# Fitting an antibody to a Cro/CI family regulator

This site on a Cro/CI family transcriptional regulator mixes positively charged side chains with exposed aromatic and aliphatic ones, mostly on helices. A binder must accommodate both charges that are costly to take out of water and surfaces that readily shed it.

Target: MAPNSLGEIIKKIRVPVVAEACGCSPRAIYKWIANGSLPRTDYTDETNYAEKIALASGGQFTAAQIREVSKPKAA

Starting antibody Fv: VH: EVQLVQSGAEVKKPGESLKISCKGSGYTSTNGYIGWVRQMPGKGLEWMGLIFPEYSITEYSPSFQGQVTISADKSITTAYLQWSSLKASDTAMYYCARQVFSSDDETLSWGQGTLVTVSS VL: DIVMTQTPLSSPVTLGQPASISCRSSQSLLDSQGDIDLSWLQQRPGQPPRLLIYEGSNRASGVPDRFSGSGAGTDFTLKISRVEAEDVGVYYCMQDFSTPFTFGGGTKVEIK

The two are predicted to dock like this:
């Protein structure tokens, strides 16, 4: 089933695993879930969190899928 | 105004099950999590775990892993803390707290507490 | 687990005088997003905890400006510039940098 949100992706991988893979605190991951998006730096190619999450998923999700479902929304 | 209303005080015997609740009201956002905190009589605060209700994402303190179950029913904005078999050492005040990461302000709102007394 | 060490355990203060509470974490609480993952809570007698300070130094809504938080890294301070009778209670620092979230042991503020 294709994921509809960043939260669904992170649920399938588990928060501690994502945090370790990205080199981030669990609190940062909870903020990403709450916002429904990765940090802006991941969309400007300053960071590569989507790639790290994709790897941690064992290939269940691609970086492109992760960025697509988690693009910042207007308003 | 944001409110978290917990279920009433409980008096139980060892070995009994219990499910206490934390019902939220007065907010329009689901972007946050509910934490559970224990305070034993005369003691400090202990974090037990959390649930992010939108996705049913849970985390437990190692001290409480396997000892309690944290769950939620987001359709009624309610989180739960549950024991399958209470012990006398579970006698404590239990608080729920809601953490929100809104763009305006971060908030941490607390329920009034549920006193659980377990005695034979 | 991040250990939060709070001092003093008890702080009897003359009404109108300042109080200062220290909290030390066993590791830095500066997260990857640039936030300080340290909060201060107040628990008045017989009441649930209440958020006073979040992210090290930001006062929560409705908290009087006599409360201020400071510090960075591993050393944090809550100050009450002029203690009032309503400030009696126990104060906790809390980290939400990583799970399990942990609290300091508490500091009891009382009027002497």
């Amino acid at each position: 089933m294709a994921p509809n949100s960043l939260g669904e992706i992170i649920k399938k991988i588990r928060v501690p695993v994502v945090a370790e893979a990205c080199g981030c605190s669990p609190r940062a991951i909870y903020k990403w879930i709450a916002n429904g998006s990765l940090p802006r730096t991941d969309y400007t190619d300053e960071t590569n969190y989507a790639e790290k999450i994709a790897l941690a998923s064992g290939g269940q999700f691609t970086a492109a899928q992760i960025r697509e479902v988690s693009k910042p929304k207007a308003a | 105004e944001v409110q978290l209303v917990q279920s009433g005080a409980e008096v139980k015997k060892p070995g009994e099950s219990l499910k206490i609740s934390c019902k939220g009201s007065g907010y329009t956002s689901t972007n946050g999590y509910i934490g559970w905190v224990r305070q034993m009589p005369g003691k400090g605060l202990e974090w037990m775990g959390l649930i992010f209700p939108e996705y049913s994402i849970t985390e437990y303190s190692p001290s409480f892993q396997g000892q309690v179950t944290i769950s939620a029913d987001k359709s009624i904005t309610t989180a739960y803390l549950q024991w399958s078999s209470l012990k006398a050492s579970d006698t404590a005040m239990y608080y729920c707290a809601r953490q929100v990461f809104s763009s305006d302000d971060e908030t941490l709102s607390w329920g009034q507490g549920t006193l659980v007394t377990v005695s034979s | 687990d991040i250990v939060m060490t709070q001092t003093p355990l008890s702080s009897p203060v003359t009404l109108g005088q300042p109080a200062s509470i220290s909290c030390r974490s066993s590791q830095s609480l500066l997260d990857s997003q640039g936030d300080i993952d340290l909060s201060w809570l107040q628990q008045r007698p017989g009441q649930p905890p209440r958020l006073l300070i979040y992210e090290g130094s930001n006062r929560a809504s409705g908290v009087p400006d006599r409360f201020s938080g400071s510090g960075a890294g591993t050393d944090f301070t809550l100050k009450i510039s002029r203690v009032e009778a309503e400030d009696v209670g126990v104060y906790y620092c809390m980290q939400d940098f990583s799970t399990p979230f942990t609290f300091g042991g508490g500091t009891k503020v009382e009027i002497k």

H: and L: mark the binder's heavy and light chains, and unprefixed residues are the target's. Numbering is sequential along each chain. However believable, all structures and binding outcomes here are computed, not measured.

## Around Tyr30, Arg27 and Lys31

Problem: H:Tyr55 rests against Gly7, Glu8 and Ile33 and makes a backbone hydrogen bond with Lys11. L:Asp31 and L:Asp35 form salt bridges with Arg27 and Lys31, respectively. Could H:Y55E/L:D31G/L:D35L weaken the interaction?

Solution: Yes, it is predicted to. H:Glu55 only grazes Ile33, and both bridges vanish. Lost packing and charge pairing may each contribute.

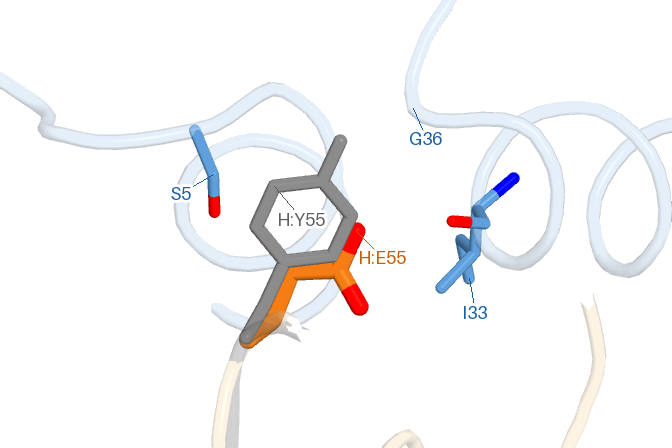
H:Y55E near Ser5, Ile33 and Gly36, with the old side chain overlaid in gray, the new one orange and target residues blue. The close-ups each come from a single predicted structure, whose polar contacts are dashed; some don't hold up in repeat predictions, and the text doesn't count them.

Problem: H:Tyr33 touches Tyr30, H:Phe52 covers Tyr30, Ile33 and Ala34, and H:Tyr55 meets Gly7, Glu8 and Ile33. Does H:Y33L/H:F52L/H:Y55T improve on the running best?

Solution: No, it is a predicted step backward. H:Leu33 hardly reaches Tyr30, H:Leu52 loses Ala34, and H:Thr55 keeps only Gly7 and the Lys11 bond. The smaller side chains probably cover too little surface.

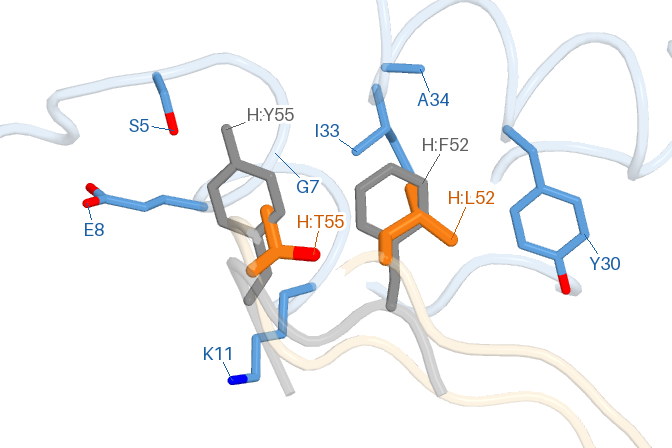
H:Y55T/H:F52L among Gly7, Glu8, Lys11, Tyr30, Ile33 and Ala34.

Problem: H:Glu106 forms salt bridges with Arg27 and Lys31. Can you say whether H:E106W raises binding?

Solution: It does in the model, and this variant becomes the running best. H:Trp106 merely brushes Arg27, and L:Glu55 loses its bridge to Lys31, so the contacts do not explain the gain.

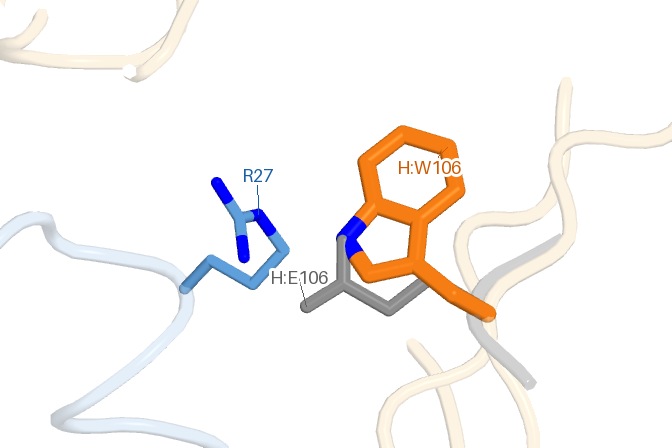
H:E106W beside Arg27, with the old binder overlaid on the new pose.

Problem: H:Phe101 lies against Tyr30, Lys31 and Ala34, H:Ser103 skims Lys31, and L:Asp37 pairs with Arg27. How would you characterise H:F101Y/H:S103E/L:D37N?

Solution: Predicted binding is impaired. H:Tyr101 trades Ala34 for Arg27, H:Glu103 finds no lasting partner, and L:Asn37 hydrogen-bonds to Ser25 and Arg27. This variant alone cannot assign the blame.

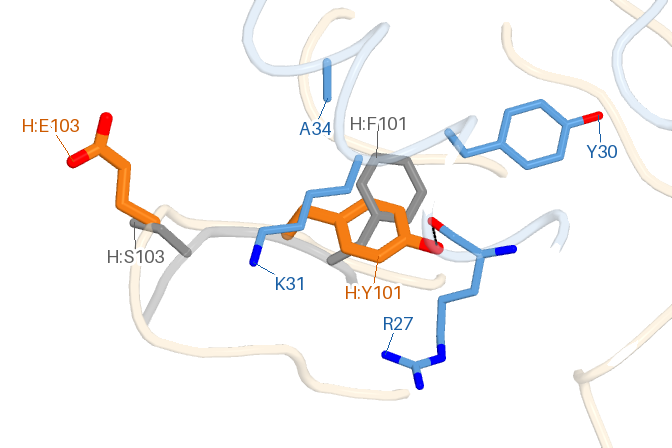
H:F101Y/H:S103E with Arg27, Tyr30, Lys31 and Ala34.

Problem: H:Tyr55 now contacts Ser5, Gly7, Lys11 and Ile33, H:Ile57 touches Lys11 and Tyr30, and L:Thr99 meets Pro26. Verdict on H:Y55A/H:I57R/L:T99E?

Solution: Strongly detrimental to predicted binding. The variant cannot be placed reliably on the target, so its contacts are unknown. Removing a ring and putting positive charge near Lys11 are plausible costs.

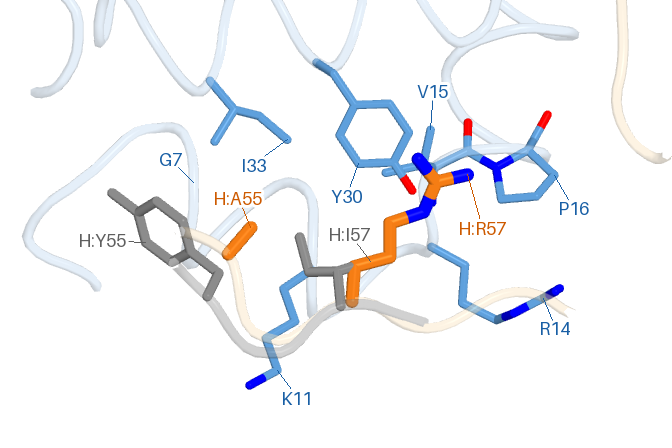
H:Y55A/H:I57R laid onto the earlier pose, near Gly7, Lys11, Tyr30 and Ile33.

Problem: H:Phe101 still contacts Tyr30, Lys31 and Ala34. If the running best acquires H:F101Y alone, which way would binding move?

Solution: Downward, the model suggests. H:Tyr101 touches Arg27, Lys31 and Ala34 but leaves Tyr30. The added hydroxyl may be hard to accommodate, which could also explain the loss with H:F101Y/H:S103E/L:D37N.

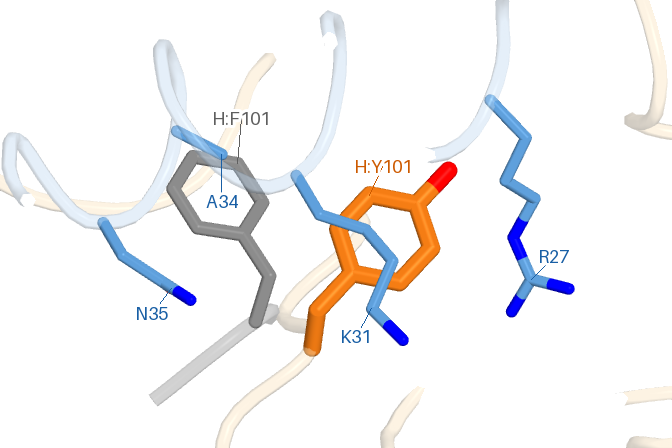
H:F101Y overlaid in the new pose, with Arg27, Lys31, Ala34 and Asn35.

## The Gly23 loop and its neighbouring helix

Problem: L:Ser32 sits against Gly23 and hydrogen-bonds to Tyr49 and the backbone of Cys22 and Gly23. Could L:S32F weaken the interaction?

Solution: Unlikely; it is expected to stay similar, and the running best stands. L:Phe32 keeps the packing and backbone-to-backbone bond with Gly23, suggesting that the serine hydroxyl is dispensable.

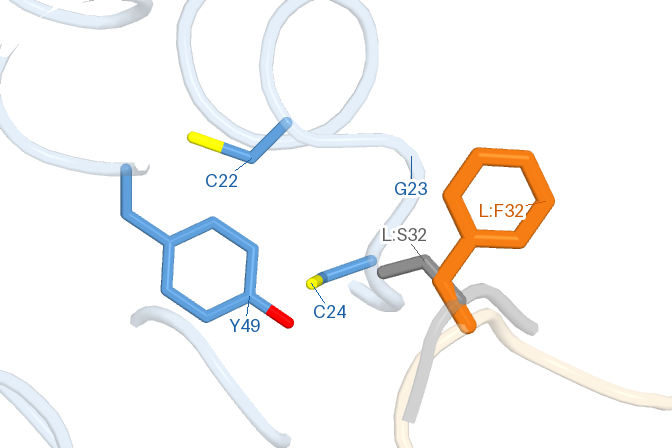
L:S32F beside Cys22, Gly23, Cys24 and Tyr49.

Problem: H:Phe52 covers Tyr30, Ile33 and Ala34, L:Asp37 bridges to Arg27, and L:Ser98 grazes Pro26. Is H:F52Y/L:D37N/L:S98L an improvement?

Solution: Yes, a predicted improvement, and all three mutations carry forward. H:Tyr52 retains only Tyr30, L:Asn37 hydrogen-bonds to Arg27, and L:Leu98 makes no stable contact. Its neighbour L:Phe97 gains Gly23 and Cys24, so that loop may sit better, though no single mutation can take the credit.

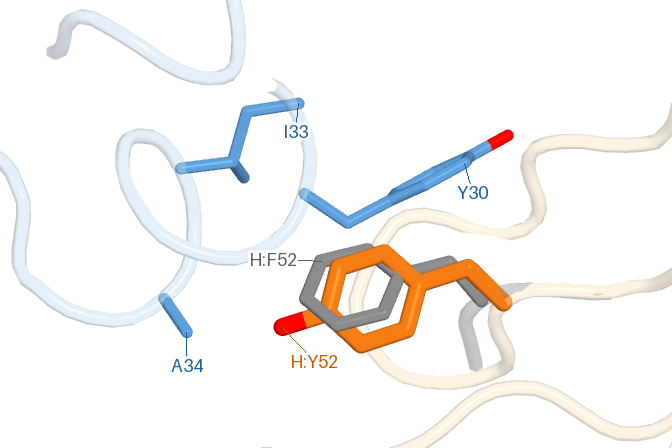
H:F52Y with Tyr30, Ile33 and Ala34.

Problem: H:Phe101 now contacts Arg27, Tyr30, Lys31 and Ala34. Does H:F101I raise binding?

Solution: It does, by prediction, giving a new running best. H:Ile101 touches only Tyr30. A compact nonpolar side chain may fit this helix with less crowding than a ring.

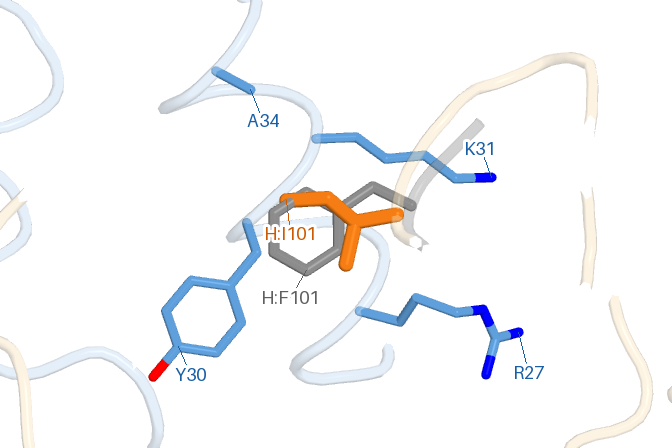
H:F101I against Arg27, Tyr30, Lys31 and Ala34.

Problem: H:Ser56 skims Lys11, L:Ser32 bonds to Cys22, Gly23 and Tyr49, and L:Asn37 bonds to Arg27. How would you characterise H:S56D/L:S32E/L:N37R?

Solution: Computed binding is greatly impaired. H:Asp56 still skims Lys11, L:Glu32 shifts to Cys24 and Ser25, and L:Arg37 lies close to Arg27. Repulsion between the arginines is a likely cause, though it is not tested alone.

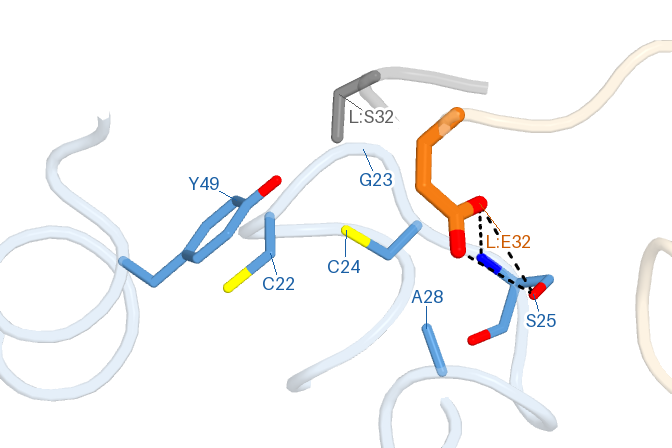
L:S32E near Cys22, Gly23, Cys24, Ser25 and Tyr49.

Problem: H:Ile101 rests on Tyr30. Verdict on H:I101Y?

Solution: Strongly detrimental in the model, although H:Tyr101 reaches Arg27 and Lys31 as well as Tyr30. Isoleucine outperforms phenylalanine here, and both outperform tyrosine, suggesting that bulk and a hydroxyl cost more than extra contacts repay.

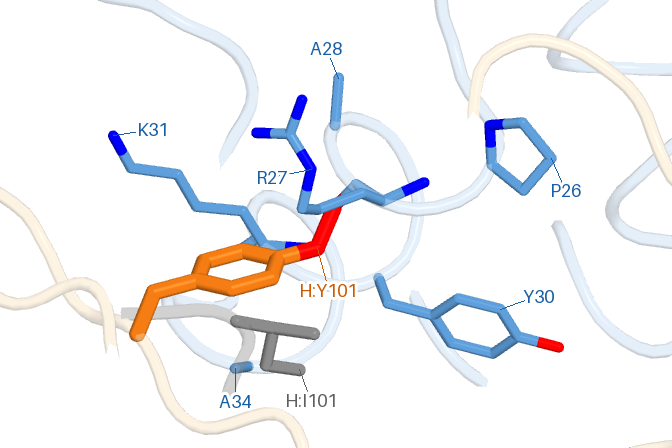
H:I101Y among Arg27, Tyr30, Lys31 and Ala34.

## The light-chain rim and the Tyr30 patch

Problem: L:Leu30 has no persistent target contact. If the running best acquires L:L30V, which way would binding move?

Solution: Probably nowhere; predicted binding stays flat, and leucine is kept. L:Val30 does not engage the target either, which likely explains the tolerance.

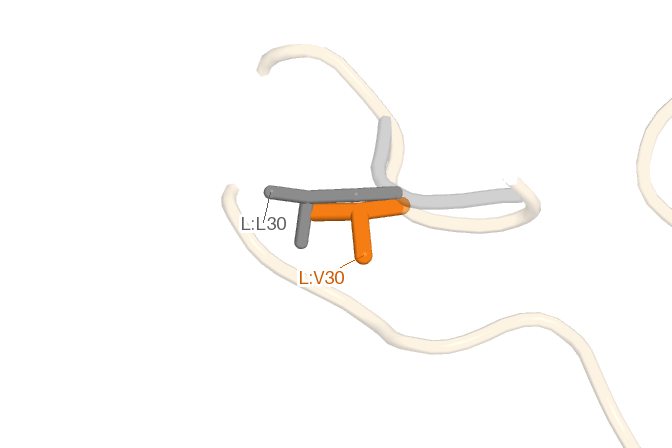
L:L30V, with no target residue close enough to draw.

Problem: H:Tyr33 leans on Tyr30, H:Ser56 brushes Lys11, and L:Ser32 bonds to Cys22, Gly23 and Tyr49. Could H:Y33A/H:S56D/L:S32N weaken the interaction?

Solution: Yes, the predicted loss is large. H:Ala33 and H:Asp56 lack stable contacts, L:Asn32 only grazes its surroundings, and H:Ile57 slips off Tyr30. Since L:S32F is tolerated, uncovering Tyr30 is a reasonable suspect, but H:S56D also appears in another large loss.

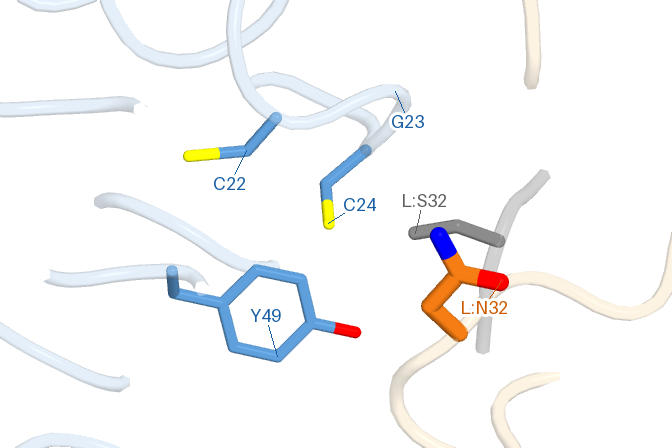
L:S32N beside Cys22, Gly23, Cys24 and Tyr49.

Problem: H:Leu50 also lies against Tyr30. Is H:L50G an improvement over the running best?

Solution: No, modelled binding takes a step backward. H:Gly50 cannot reach Tyr30, and L:Glu55 loses a bridge to Arg27, although new backbone bonds to Arg27 form. Glycine probably leaves a gap and may loosen the strand.

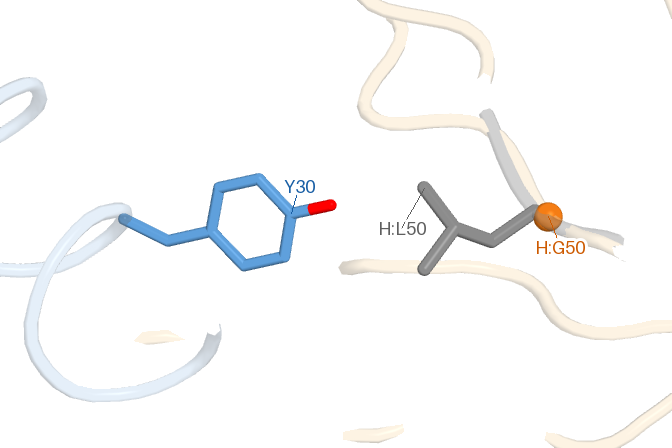
H:L50G next to Tyr30.

Problem: H:Tyr52 touches Tyr30. Can you say whether H:Y52F raises binding?

Solution: It doesn't; predicted binding is flat, and tyrosine stays. H:Phe52 holds Tyr30 and adds Ile33. Either ring seems adequate, hinting that H:F52Y/L:D37N/L:S98L owes its gain to one or both light-chain mutations.

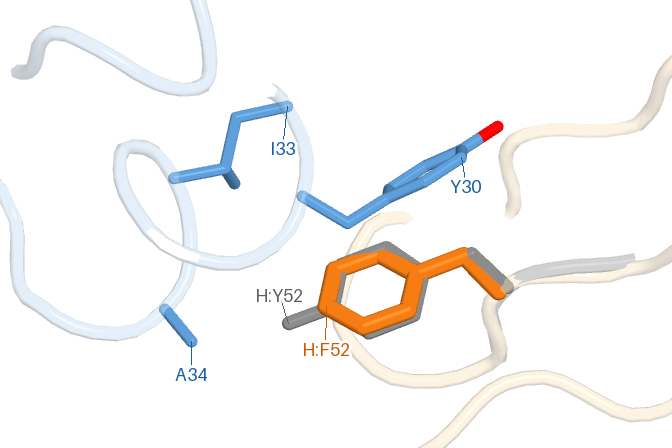
H:Y52F with Tyr30, Ile33 and Ala34.

## The whole interface

The overall best design carries H:F52Y/H:F101I/H:E106W/L:D37N/L:S98L. It is predicted to bind far better than the start, with a confidently modelled interface.

Final sequence: VH: EVQLVQSGAEVKKPGESLKISCKGSGYTSTNGYIGWVRQMPGKGLEWMGLIYPEYSITEYSPSFQGQVTISADKSITTAYLQWSSLKASDTAMYYCARQVISSDDWTLSWGQGTLVTVSS VL: DIVMTQTPLSSPVTLGQPASISCRSSQSLLDSQGDINLSWLQQRPGQPPRLLIYEGSNRASGVPDRFSGSGAGTDFTLKISRVEAEDVGVYYCMQDFLTPFTFGGGTKVEIK

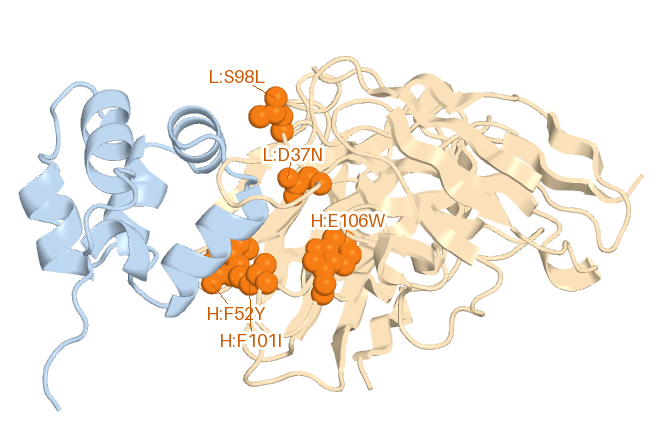
The final complex, with the target pale blue, the binder pale orange and mutated side chains as orange spheres.

The predictions favor a largely nonpolar enclosure for Tyr30, built from H:Tyr33, H:Leu50, H:Ile57, either tested ring at H:52 and compact H:Ile101. Beside it, H:Tyr55 covers Gly7, Glu8 and Ile33. Single mutations support H:Leu50 and H:Ile101 most directly.

Around Arg27 they favor mixed chemistry: salt bridges from L:Glu55 and L:Asp96, a hydrogen bond from neutral L:Asn37, and packing from H:Gln99 and H:Trp106, where tryptophan outperforms glutamate. L:Phe97 covers the Gly23 loop, while L:30 and L:32 tolerate some change.

They disfavor tyrosine at H:101 and glycine at H:50. Less certainly, because the evidence comes from combined mutations, they also argue against shrinking H:Tyr33 or H:Tyr55, placing aspartate at H:56, and putting arginine next to Arg27 or Lys11.